# Fitting a minibinder to an intein splicing region

The target is an intein N-terminal splicing region from Flavobacteriaceae, possibly a single domain of a larger protein.

Target sequence: MKKLLVFTLIFAGTLGTLNAQNIKFKKGDVLIDGVSCLDYTSSSTNAEIITKDGNQTIILKYIRTGVGHNGGLYTKVVFVEQEKSFTSKSYIFNKKLLVKKLLSDAVIVDCGIDESKIDKFIMKYDEGIEETLVRH

The binder is a helical miniprotein of 63 residues.

Starting binder: MSPQERRQLRKELIQEFRQVQKALGSKGTHYDEEEIKDAVDFLLRNFEDPEDMRKILRKYVRA

Modelled complex:
């Protein structure tokens, strides 16, 4: 019988949004292509991205050592439930960049966190900043 | 950097942000005007070298 209808249309609609996903932060909601996908909080020194069920939290921190180029500014990203983190200064992440990269590397999938992707994500972006700091 | 040079750099960075975003269209990450200004002001507060600011700005848009 005739059952061709499903394949072609889904493919075209979803690809358009994947190439330039619109990510907005509005009133505690992370909107991905207009759909409230995650929760967030934000301040001048950090942001938190939280799954709707409240079970997974990713923290973005802006940290300054006060020493060195640009006041020693770096970002730290913490996967709270996994007790894993990375640091970067070649990427000074903002919330939008972080969510975009998490989507691109399939750490965020279906408005949830795929924990199996976290180690590879960390390996890609970690610069080990805190391991190189000099204590005074 | 003088306050006047900082104000001029701010204008240039905002304009560059708009230009790179427009050129990328659907390939880039969309920032509205408030988000652009906030990102540029963050860069000006936290970086000393304008070229470092431009590198990070481009990473924001091209991501």
């Amino acid at each position: 019988m005739k059952k061709l209808l499903v394949f072609t249309l889904i493919f075209a609609g979803t690809l358009g949004t994947l190439n330039a996903q619109n990510i907005k932060f509005k009133k505690g909601d992370v909107l991905i292509d207009g759909v409230s996908c995650l929760d967030y909080t934000s301040s001048s020194t950090n942001a938190e991205i939280i799954t709707k069920d409240g079970n997974q939290t990713i923290i973005l921190k802006y940290i300054r050592t006060g020493v060195g180029h640009n006041g020693g500014l770096y970002t730290k990203v913490v996967f709270v439930e996994q007790e894993k983190s990375f640091t970067s200064k070649s990427y000074i992440f903002n919330k939008k960049l972080l969510v975009k990269k998490l989507l691109s590397d399939a750490v965020i999938v279906d408005c949830g966190i795929d924990e199996s992707k976290i180690d590879k994500f960390i390996m890609k972006y970690d610069e080990g900043i805190e391991e190189t700091l000099v204590r005074h | 950097m003088s306050p006047q040079e900082r104000r001029q750099l701010r204008k240039e960075l905002i304009q560059e942000f708009r230009q790179v975003q427009k050129a990328l269209g659907s390939k880039g990450t969309h920032y509205d005007e408030e988000e652009i200004k906030d990102a540029v002001d963050f860069l000006l507060r936290n970086f000393e070298d304008p070229e470092d600011m431009r590198k990070i700005l481009r990473k924001y848009v091209r991501a």

The site on the target combines a lysine-rich helix (K96, L97, K100, K101), strand residues including K24, Y62, R64 and L73, and loops carrying S44, H69, N70 and S90 through N94. All structures and outcomes here are computed predictions, unverified by experiment. Each trial mutates the best binder so far, which we call the reference.

## Trial 1: E35D/K59S

E35D/K59S presumably makes the binder inferior to the reference. In binder helix 2, E35 forms salt bridges with target K24 and K96, whereas the shorter aspartate reaches only K96. In helix 3, K59 hydrogen-bonds to the target's S90 backbone and lies against Y91, while serine finds no lasting partner. Either loss could be responsible.

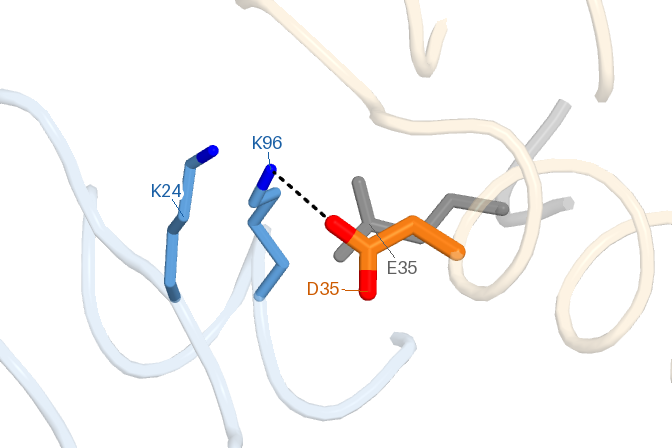
E35D beside target K24 and K96, with the old side chain gray, the new one orange and target residues blue. These views use one predicted model apiece and draw its polar contacts as dashes; the text follows the consensus of the predictions, so the two can differ.

## Trial 2: N46Y/K59F

Introduce N46Y/K59F and predicted binding declines. N46, in helix 2, hydrogen-bonds to target R64; tyrosine does so through its backbone, and also contacts target S44 and Y62. F59 spreads across target Y91, F93, L97, K101 and Y125, but gives up the S90 hydrogen bond, and binder Y60 loses its bond to the target's I92 backbone. The extra packing apparently cannot compensate.

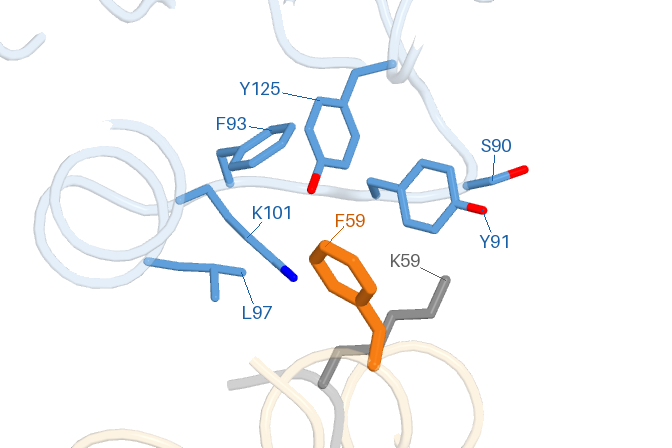
K59F among target S90, Y91, F93, L97, K101 and Y125.

## Trial 3: T29F/K59E

For T29F/K59E, expected affinity falls below the reference. Binder loop residue T29 normally rests against target K96, and the mutations add bulk there while reversing the charge at 59. The variant cannot be placed reliably, so no new contacts explain the result.

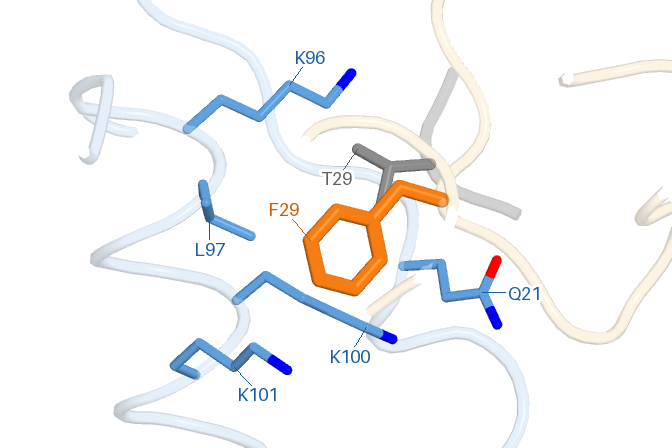
T29F near target Q21, K96, L97, K100 and K101.

## Trial 4: Y31D/D52T

Y31D/D52T is modelled as a severely compromised binder. Loop residue Y31 hydrogen-bonds to target N94 and leans on K96, while D52 in helix 3 hydrogen-bonds to target H69. The binding mode becomes uncertain, perhaps because both ends of the interface are disturbed together.

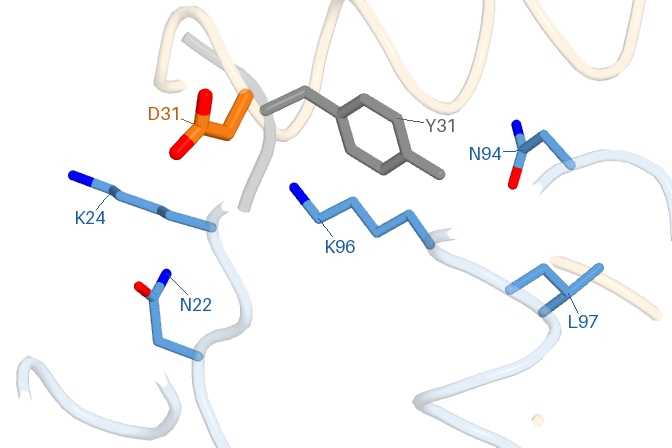
Y31D near target K24, N94, K96 and L97.

## Trial 5: Y60R

Predicted binding after Y60R is much weaker. Y60, in helix 3, hydrogen-bonds to the target's I92 backbone and packs against N94 and L97. With arginine, no dependable pose emerges. A flexible cation is probably a poor substitute for a ring so close to the target's lysines.

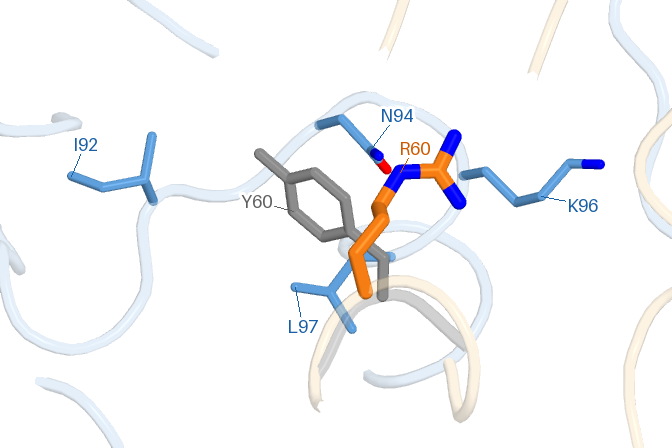
Y60R laid onto the earlier design's pose, with target I92, N94, K96 and L97.

## Trial 6: Y60W/A63G

Y60W/A63G brings a large gain in predicted binding and becomes the reference. Tryptophan, whose indole NH can donate a hydrogen bond, preserves the contacts with target I92 and N94, though not L97. The binder's C-terminal A63 only grazed target L97, K100 and K101; as glycine, it makes a backbone hydrogen bond to K101. Binder N46 also gains a backbone bond to target R64. We cannot divide the credit between the mutations.

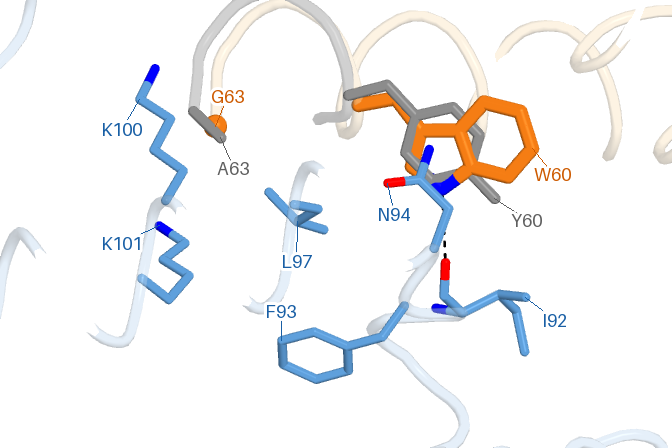
Y60W/A63G with target I92, F93, N94, L97, K100 and K101.

## Trial 7: Y31F/N46D

Y31F/N46D presumably leaves the binder far inferior to the reference. F31 still lies on target K96 but lacks the hydroxyl to bond with N94. D46 forms a salt bridge with target R64 in place of asparagine's hydrogen bonds to it and packing against L73. The new charge pair apparently does not cover these combined losses.

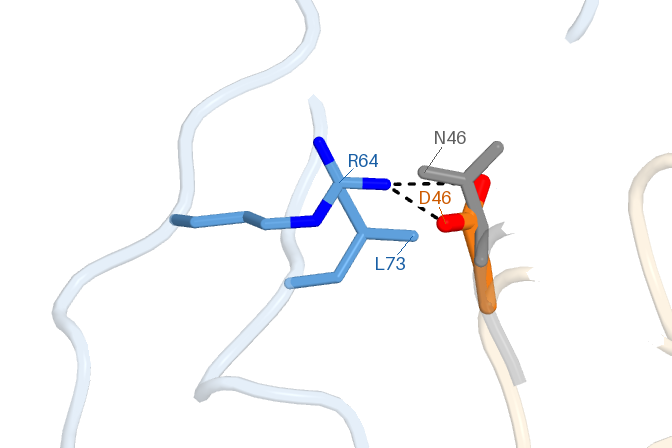
N46D beside target R64 and L73.

## Trial 8: E35D

Introduce E35D alone and predicted binding drops sharply. The binder adopts a different pose, with D35 pairing with target K96 and K100 instead of K24 and K96. Since the charge is unchanged and K24 was also lost in trial 1, glutamate's extra methylene is probably needed to span the original lysines.

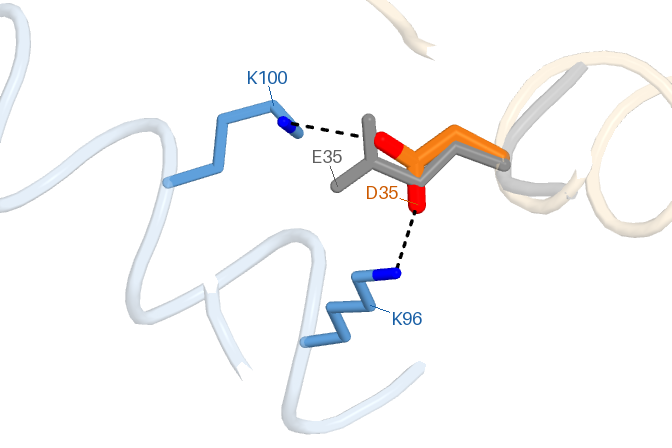
E35D with target K96 and K100, the old binder laid onto the new pose.

## Trial 9: F42W

Expected affinity improves with F42W, which joins the reference. In helix 2, both the old and new rings pack against target Y62 and I92. Unchanged partners leave the gain unexplained, although the larger indole may cover this hydrophobic patch more fully.

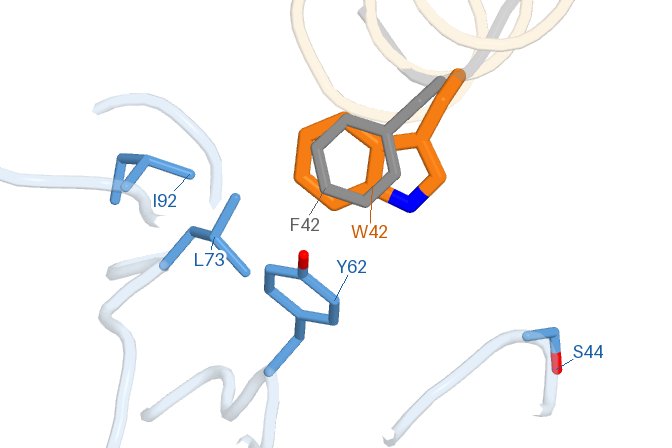
F42W among target S44, Y62, L73 and I92.

## Trial 10: H30Q/A39Q

H30Q/A39Q is modelled as an improved binder, and both mutations are carried forward. Loop position 30 keeps its backbone hydrogen bond to target K96. In helix 2, A39 had no consistent contact, but the longer glutamine reaches target N94. Binder W42 also gains a hydrogen bond to the target's S44 backbone. These additions may explain the gain, though neither mutation is isolated.

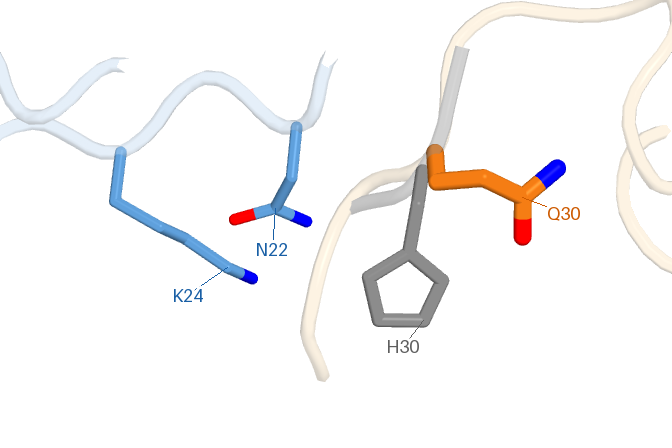
H30Q near target N22 and K24.

## Trial 11: K27W/W60Y

Predicted binding after K27W/W60Y is weaker. Loop residue K27 only brushed target K100, while tryptophan settles against target L18. Y60 keeps the I92 and N94 contacts and recovers L97. However, binder D52 stops packing against target H69, and G63 loses the backbone bond it now makes to target Y91. This fits a preference for W60, but K27W could equally be the cause.

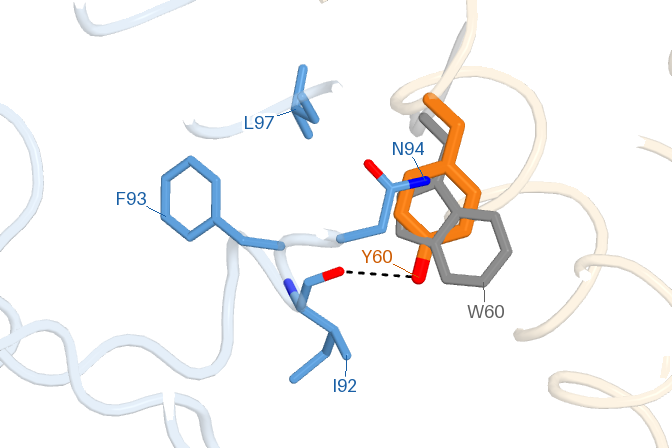
W60Y with target I92, F93, N94 and L97.

## Trial 12: N46L/D49E

N46L/D49E brings a large loss in predicted binding. Leucine has no polar group to offer target R64, while binder loop residue D49 had only skimmed target H69. That casts suspicion on N46L, but the mutations come together and the variant's placement is too uncertain to say more.

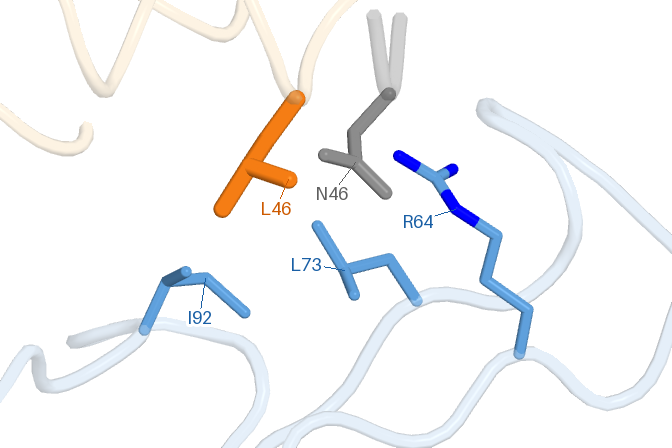
N46L near target R64, L73 and I92.

## Trial 13: E35R/K59N

E35R/K59N presumably makes the binder far poorer than the reference. No convincing complex is obtained. Arginine would put positive charge where E35 paired with target K24 and K96, so repulsion is plausible. Asparagine may also be too short to replace K59 against target S90 and Y91.

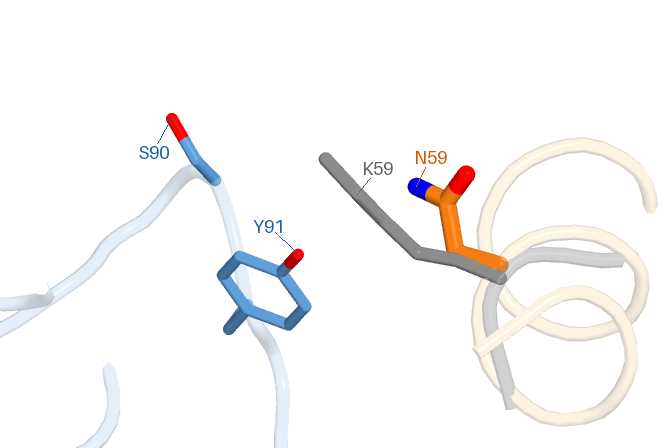
K59N laid onto the earlier design's pose, with target S90 and Y91.

## Trial 14: D32Q

Introduce D32Q and predicted binding falls steeply. This binder loop residue loses its salt bridge with target K24, and glutamine instead bonds to the target's A20 backbone and rests on N22. The pose shifts: binder T29 leaves target K96 and K100 for K101, while Q30 and Y31 pick up K100. The acid probably holds this loop in register.

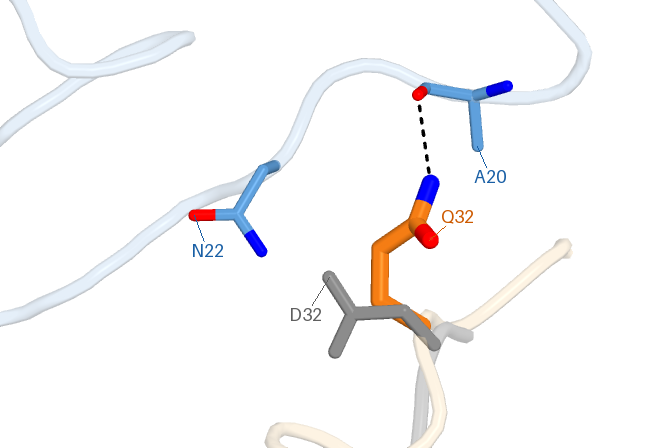
D32Q with target A20 and N22, the old binder laid onto the new pose.

## Trial 15: N46D/W60I

For N46D/W60I, expected affinity declines. D46 pairs with target R64, this time keeping its backbone bond. Isoleucine cannot donate a side-chain hydrogen bond, and it exchanges target I92 and N94 for F93. Binder I56 and K59 also pick up F93, but W42 and I56 lose target I92, and W42 loses its S44 bond. Disruption around I92 is a likely cost, though N46D may contribute.

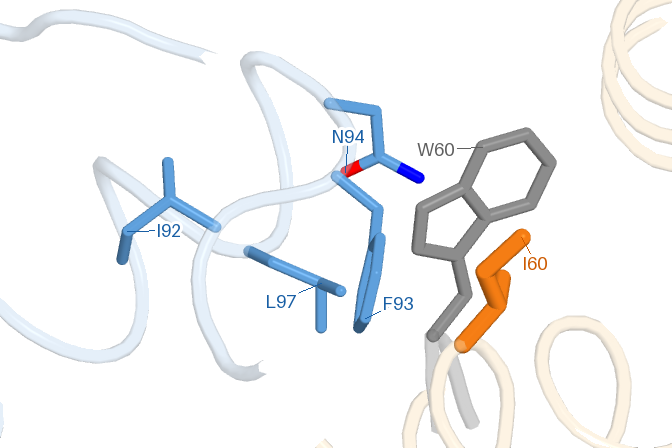
W60I with target I92, F93, N94 and L97.

## Trial 16: Q30S

Q30S is modelled as roughly equivalent to the reference, so Q30 stays. Serine makes the same backbone hydrogen bond to target K96, as histidine did, suggesting that the side chain matters little here.

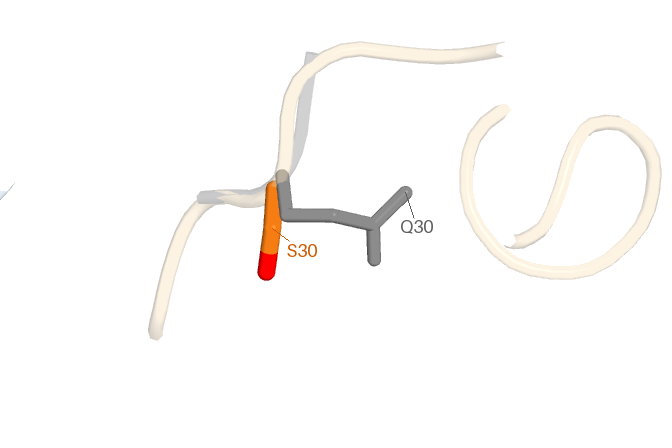
Q30S, with no target residue close enough to be drawn.

## What this target wants

The best design, from trial 10, carries H30Q/A39Q/F42W/Y60W/A63G and is predicted to bind far better than the start, with a confidently modelled interface.

Final binder: MSPQERRQLRKELIQEFRQVQKALGSKGTQYDEEEIKDQVDWLLRNFEDPEDMRKILRKWVRG

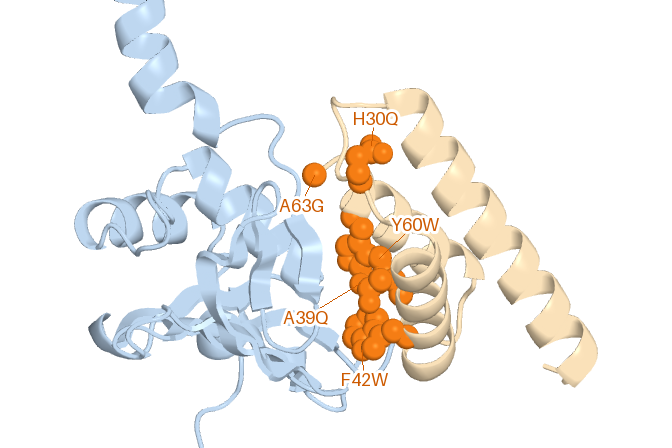
The final complex, with the target pale blue, the binder pale orange and side chains that differ from the start as orange spheres.

The predictions favor acids facing the target's lysines: binder D32 against K24, and a full-length glutamate at 35 spanning K24 and K96. They also favor large aromatics around target I92, with W42 covering it and Y62, and a hydrogen-bonding ring at 60, tryptophan in the best design, engaging its backbone. Binder I56 completes that packing, and F47 rests on target N70 and L73.

The evidence is less direct for the surrounding binder residues, which changed only in pairs. It favors Y31 and Q39 against target N94, N46 against R64, D52 against H69, K59 along S90 and Y91, and glycine at the C-terminus. Position 30 works through its backbone and appears tolerant.

The models argue against neutralizing D32, shortening E35, placing arginine near the target's lysines, and trading established hydrogen bonds for extra hydrophobic contact.